# A nanobody against a GIY-YIG domain protein

The starting design was a nanobody (VHH) of 121 residues, modelled against a GIY-YIG domain-containing protein from Candidatus Dojkabacteria. All structures and statements about binding here came from computation, not experiment.

Target: MNFITPLRFIEVLNISSTKACVYYLHNNTVLPIIKIGVAHEGMLKDRLRKEIRTKGSSKATHFSFIETDSIRDAILIAEKEICIFNPIGNKAKQELVRVQQIEARV

Starting nanobody: QVQLVESGGGLVQAGGSLRLSCAASGFTSSNSFMWWYRQAPGKEREWVAAIDGRNGRTWYADSVKGRFTISRDNAKNTVYLQMNSLKPEDTAVYYCNVLILQEGGRWEQYWGQGTQVTVSA

Predicted structure:
């Protein structure tokens, strides 16, 4: 039985991914997912640092991510997963508009 | 090596039932998310149901709620999709998918080969 859990925010320093990503914010377990976001190629670390600085309305302490072949793929995945999981950090209109605005910048 | 093998597809009349199985190897299903997706010819792949392998929580697409049930047997490392009250619109190749959290916080995605479900009017 494997006990792999999401990474603590301190481990953002160790991120080496250069791909477009979907990222997930958690407390110390995979569920509930607190927030879902996307990062352009090479931007995962910077995006997560911004999330960490965002006030404790999310109350997240951990993160995980999935690499994608393009930012467009990341946005499509994130939009579907936000609908499925309905994370509390994505319920504001502002967060849905942010994901769509990232796609428009491609 | 992670492998997913779907089975249980076939031809069934509308209103009938089928049970799909997804046998997994190379990982423990209790530490993963497992999904059923489907793809009809000429359409985009769509998710159908999901199960959290750790706590057993389930989610369903609106089009299948009340008719389909996802479940797991951790001893057999197998996920099932019980499909009842089948409609011709359910005709598709059904795929098992797993997201496995790796060290370093990265999810890996694996797909099975698919099993055909055909629902005749």
């Amino acid at each position: 039985m494997n006990f792999i859990t999401p990474l603590r925010f301190i481990e953002v320093l160790n991120i080496s991914s250069t791909k477009a990503c979907v990222y997930y914010l958690h407390n110390n377990t995979v569920l509930p997912i607190i927030k879902i976001g996307v990062a352009h190629e090479g931007m995962l670390k910077d995006r997560l640092r911004k999330e960490i600085r965002t006030k404790g309305s999310s109350k997240a302490t951990h993160f995980s991510f999935i690499e994608t072949d393009s930012i467009r793929d990341a946005i499509l995945i994130a939009e579907k997963e936000i609908c499925i999981f309905n994370p509390i950090g994505n319920k504001a209109k502002q967060e849905l508009v942010r994901v769509q605005q990232i796609e428009a910048r491609v | 090596q992670v492998q997913l093998v779907e089975s249980g597809g076939g031809l069934v009349q509308a209103g009938g039932s089928l049970r799909l199985s997804c046998a997994a190897s190379g990982f423990t299903s209790s530490n993963s998310f497992m999904w059923w997706y489907r793809q009809a010819p000429g359409k985009e792949r769509e998710w159908v149901a999901a199960i959290d392998g750790r706590n057993g929580r389930t989610w369903y697409a609106d089009s299948v709620k009340g008719r389909f049930t996802i479940s797991r047997d951790n001893a057999k490392n197998t996920v099932y999709l019980q499909m009842n009250s089948l409609k011709p619109e359910d005709t598709a190749v059904y795929y098992c998918n797993v997201l496995i959290l790796q060290e370093g916080g990265r999810w890996e995605q694996y797909w099975g080969q698919g099993t055909q479900v055909t629902v005749s009017a």

Residues are numbered sequentially along each chain, not by an antibody scheme. The nanobody's CDR3 lay against a target strand, where G105 and W107 made backbone hydrogen bonds with target F65 and R106 rested on F65 and E67. L101 and E103 met the target's N-terminal loop. Binder F33, D52 and W59 gathered around the target loop carrying V30 and L31, while W35, W47 and W59 covered a helical patch formed by target I84 and F85.

Each mutant was built from the best design so far, the current lead, and compared with it. The starting design held that role first.

## G105W

Due to G105W, the predicted interaction was severely undermined. This CDR3 glycine had hydrogen-bonded to the backbone of target F65, and the mutant found no reliable placement. A close backbone approach may leave little room for a side chain.

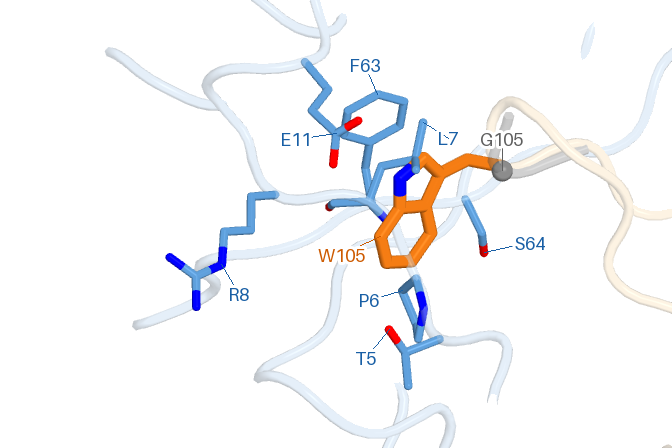
G105W laid onto the earlier pose near target P6, L7 and S64, with the old side chain gray, the new one orange and target residues blue. Here and below, any dashes link polar atoms that lie close in one sampled model; the description keeps to bonds found in a majority of the models.

## L101F

After L101F, the binder was expected to bind more loosely. The CDR3 leucine had nestled against target I4, T5 and P6, whereas the mutant's position was uncertain. Phenylalanine is also hydrophobic, so its larger, flat shape was the likelier problem.

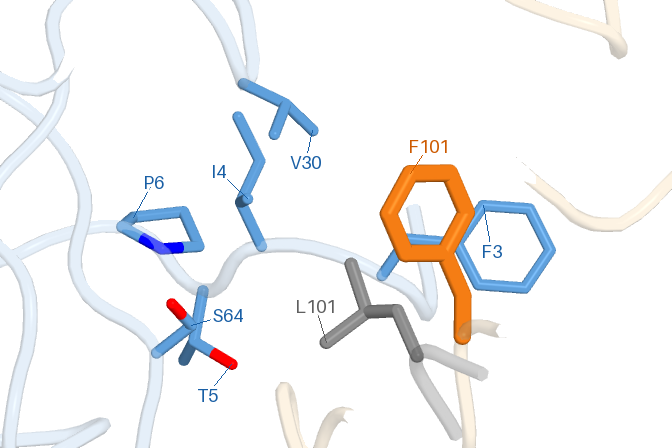
L101F beside target I4, T5 and P6.

## F33N

In the model, F33N seemed to hurt binding badly. The CDR1 ring had covered target V30 and L31, and with asparagine no convincing complex emerged. A small polar amide is probably a poor partner for those aliphatic side chains.

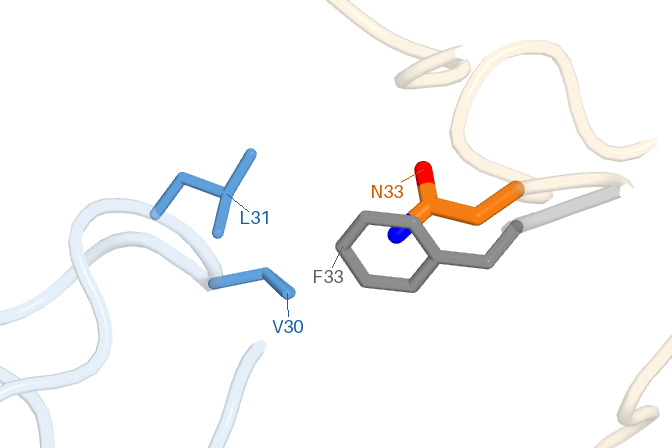
F33N laid onto the earlier pose, with target V30 and L31.

## G104E

Weaker binding was computed for G104E. This CDR3 glycine had only grazed target L7 and F65, and the mutant could not be placed with confidence. Such light contacts explain little, though the loop may depend on glycine's flexibility.

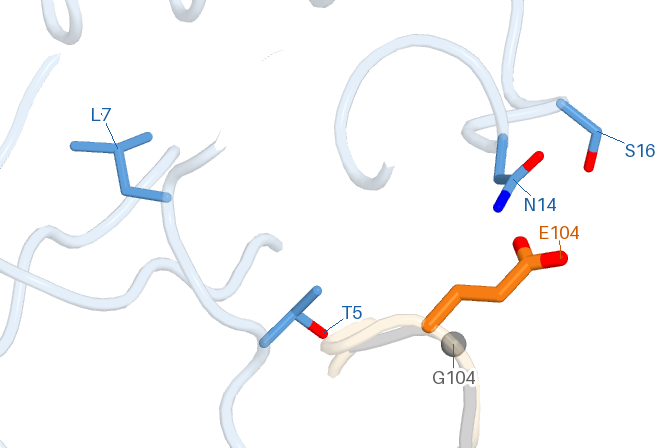
G104E with target T5, L7, N14 and S16.

## G104D

With G104D, the modelled interaction was greatly weakened. The shorter acid also left the binding arrangement unresolved. Both acids may have restricted the loop or brought an unwelcome charge near target L7 and F65, but the two effects could not be separated.

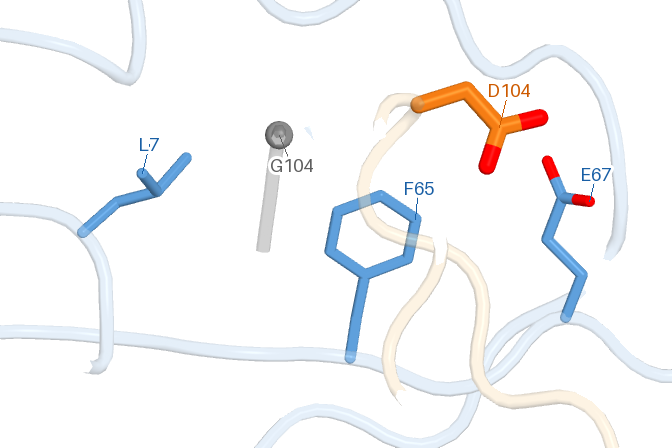
G104D laid onto the earlier pose near target L7, F65 and E67.

## R106L

After R106L, predicted binding was much looser. In CDR3, arginine had lain against target F65 and E67, and the leucine mutant lacked a dependable pose. Arginine's long stem and positive tip plausibly suit an aromatic ring beside an acid, while leucine offers only a short hydrocarbon.

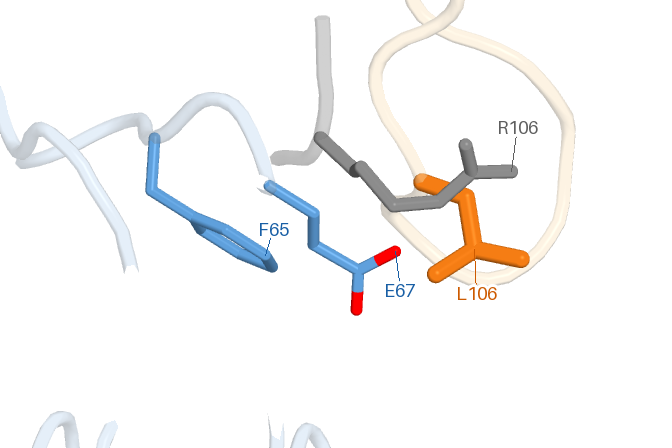
R106L laid onto the earlier pose beside target F65 and E67.

## N31D

N31D looked binding-neutral in the prediction. The CDR1 asparagine had brushed target N2, F3 and I4, and aspartate brushed I4 and V30 instead. So light a contact apparently tolerated a charge of similar size. The swap was not kept.

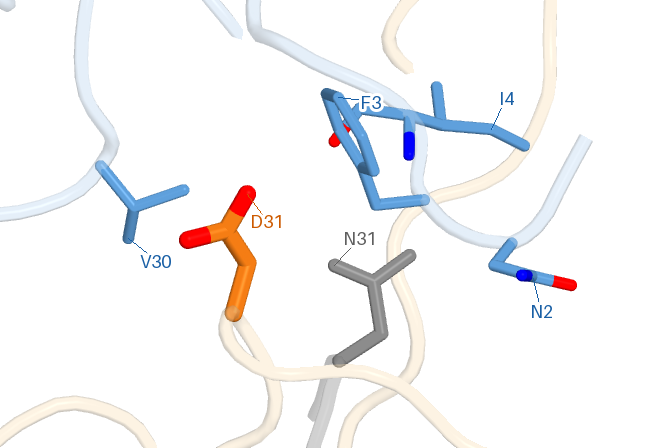
N31D among target N2, F3, I4 and V30.

## F33M

Computed binding was essentially unaltered by F33M. Methionine held on to target L31 but gave up V30. Elsewhere, binder N31 and R54 gained contact with target F3, while E103 lost target I4. A long, flexible hydrophobe seemed an adequate substitute, but the starting design remained the current lead.

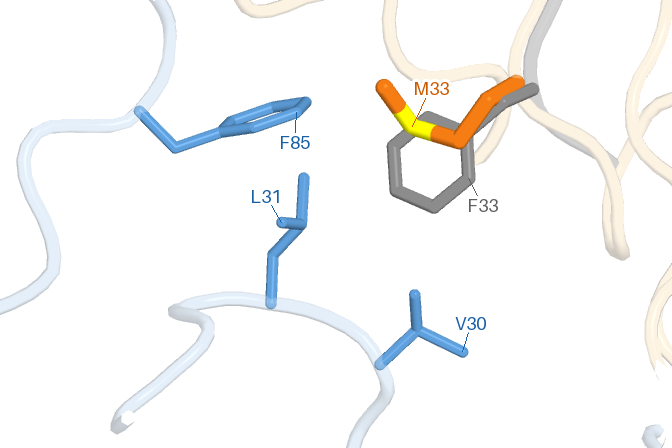
F33M with target V30, L31 and F85.

## W107L

W107L undermined the predicted interaction. This CDR3 tryptophan had touched target Y24, V30, S64, F65 and I66, hydrogen-bonding to S64 as well as to the F65 backbone. Leucine yielded no trustworthy arrangement, perhaps because it has neither the indole's breadth nor a side-chain hydrogen-bond donor.

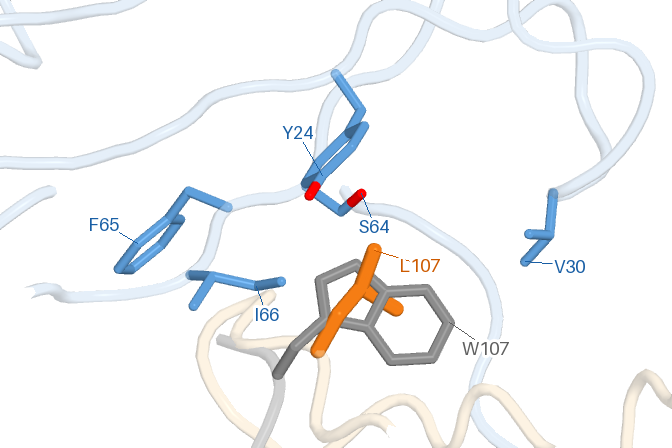
W107L with target Y24, V30, S64, F65 and I66.

## G105K

After G105K, the binder was predicted to bind far more loosely. The model could no longer settle on a pose to support the backbone bond with target F65. Flexible lysine thus fared like rigid tryptophan, suggesting that this position needs glycine's small size or backbone freedom.

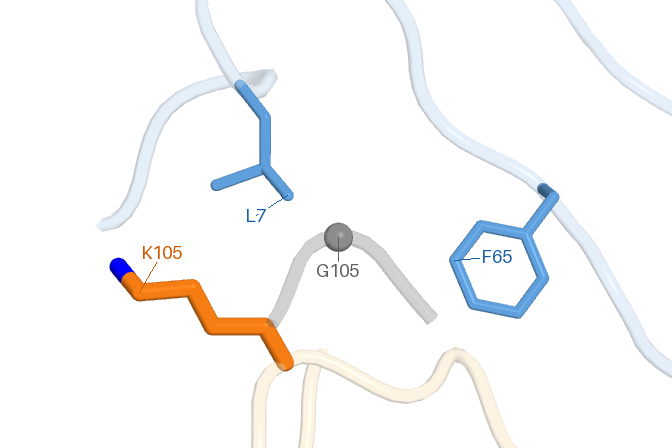
G105K laid onto the earlier pose near target L7 and F65.

## W107Y

W107Y appeared to do great harm to modelled binding. Tyrosine is aromatic and can donate a hydrogen bond, yet the mutant had no well-defined position on the target. The indole's particular shape probably mattered in spanning target Y24, V30 and the strand from S64 to I66.

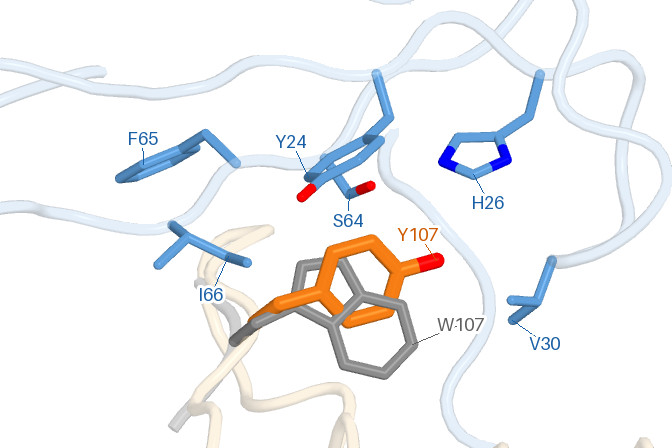
W107Y with target Y24, H26, V30, S64, F65 and I66.

## L99R

Tighter binding was computed for L99R. Near the start of CDR3, leucine had scarcely reached target I66. Arginine formed a salt bridge with target E81, and binder Q109 came to rest on I66. These additions may explain the gain in this setting. The mutant became the current lead.

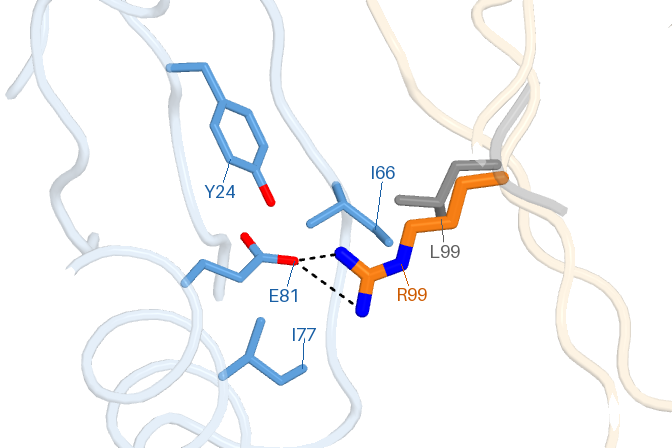
L99R with target Y24, I66, I77 and E81.

## R54G

Due to R54G, the predicted interaction was reinforced. The CDR2 arginine had only skimmed target T29 and V30, and glycine made no lasting contact, but binder N31 now packed against target I4. Removing a bulky, poorly engaged side chain may have let the neighbouring loops settle. The current lead now carried L99R/R54G.

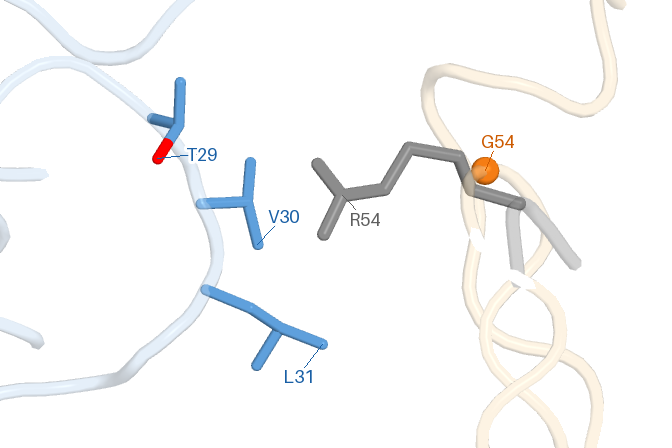
R54G near target T29, V30 and L31.

## F33W

After F33W, the binder was expected to bind much as before. In the current lead, F33 touched target V30, L31 and F85. Tryptophan kept V30 and L31 and exchanged F85 for target I33. The patch evidently accepted a larger ring without rewarding it, and phenylalanine stayed.

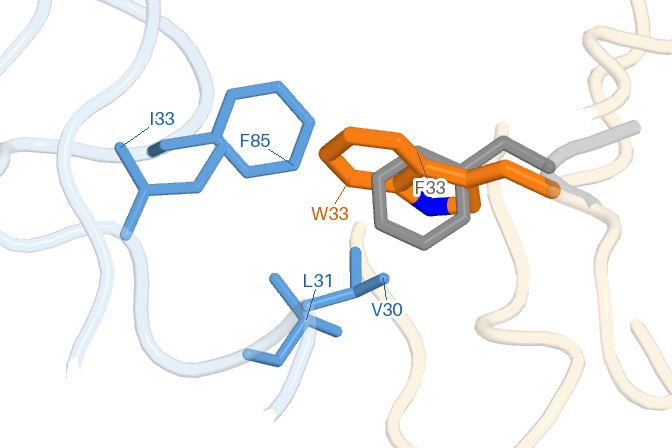
F33W with target V30, L31, I33 and F85.

## F33D

By the prediction, F33D hurt binding severely. Aspartate kept no stable contact with target V30, L31 or F85. Binder N31 also lost its packing and backbone hydrogen bond with target I4, and R99 lost a hydrogen bond to target Y24. As with asparagine, a short polar group seemed unsuited to this hydrophobic patch.

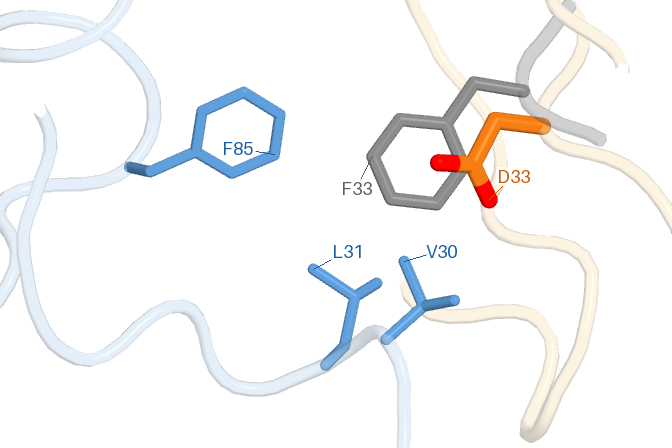
F33D with target V30, L31 and F85.

## F33L

The computation gave weaker binding for F33L. Leucine retained only target L31, and binder W59 came away from target I84 and F85. Methionine had also made do with L31, but without that loss at W59, albeit in the starting design. Hydrophobicity alone therefore seemed insufficient, and reach or shape probably counted too.

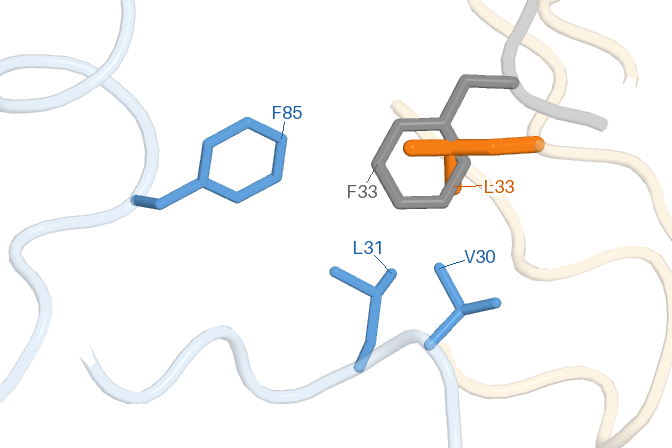
F33L with target V30, L31 and F85.

## W107R

With W107R, the modelled interaction was weakened. Arginine preserved the hydrogen bonds to target S64 and F65 and still touched Y24 and I66, but lost packing on V30 and F65. Binder F33 shifted from target V30 to I33, while binder N31 and D52 released target I4 and L31, respectively. The hydrogen bonds apparently could not make up for the missing indole surface.

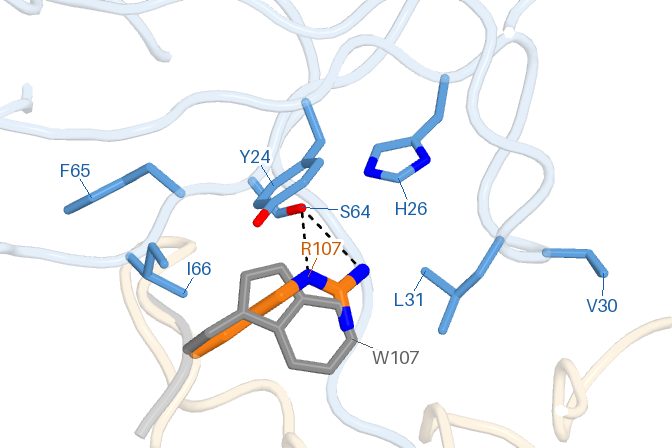
W107R with target Y24, V30, S64, F65 and I66.

## R99L

After R99L, the binder was predicted to bind more tightly. Restoring leucine gave up arginine's salt bridge with target E81, its hydrogen bond to Y24 and most of its contact with I66. Meanwhile, framework Y37 gained a hydrogen bond to target K80. The mutant became the current lead.

Arginine had been favored alongside R54, and leucine was favored alongside G54. The contacts do not fully explain this reversal, which suggests that a salt bridge's worth can depend on the rest of the interface.

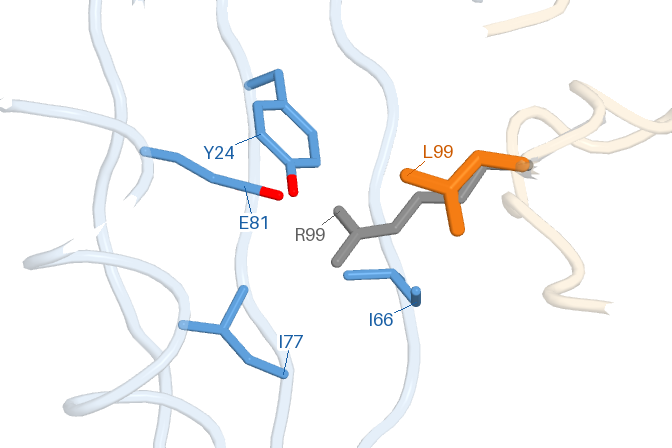
R99L with target Y24, I66, I77 and E81.

## The resulting design

The best design overall differed from the start only by R54G, since position 99 had returned to leucine. Its predicted binding was far better than the starting design's, although confidence in the modelled interface was only moderate.

Final nanobody: QVQLVESGGGLVQAGGSLRLSCAASGFTSSNSFMWWYRQAPGKEREWVAAIDGGNGRTWYADSVKGRFTISRDNAKNTVYLQMNSLKPEDTAVYYCNVLILQEGGRWEQYWGQGTQVTVSA

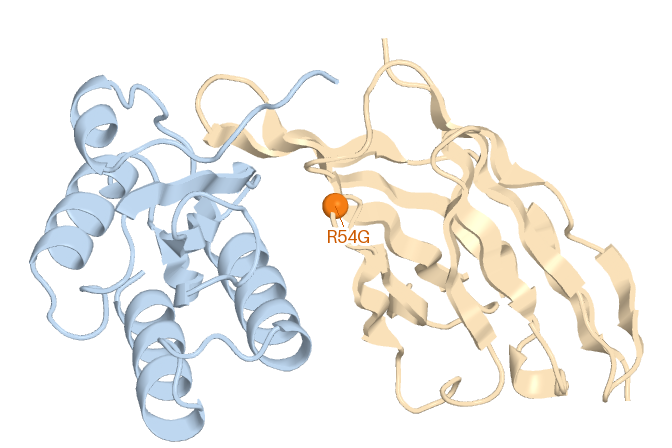
The whole final complex, with the target pale blue, the binder pale orange and the changed position, 54, as orange spheres.

## What this target wants from a binder

The predictions favored a CDR3 fitted closely to the target strand from S64 to E67. They preferred glycine at binder positions 104 and 105, arginine at 106 against target F65 and E67, and tryptophan at 107 for broad packing together with hydrogen bonding. Leucine suited position 101, against target I4, T5 and P6, better than phenylalanine did.

At target V30 and L31, they favored a large hydrophobic residue at binder position 33, with phenylalanine, methionine or tryptophan all serving. Binder W35, W47 and W59 covered the helix around target I84 and F85, and Y37 bonded to target K80, though none of these was varied. Glycine was preferred to arginine at 54, and in that setting leucine was preferred at 99.

The swaps to avoid, according to the predictions, were acids at 104, large side chains at 105, leucine at 106, short polar residues or leucine at 33, and every replacement tried for W107.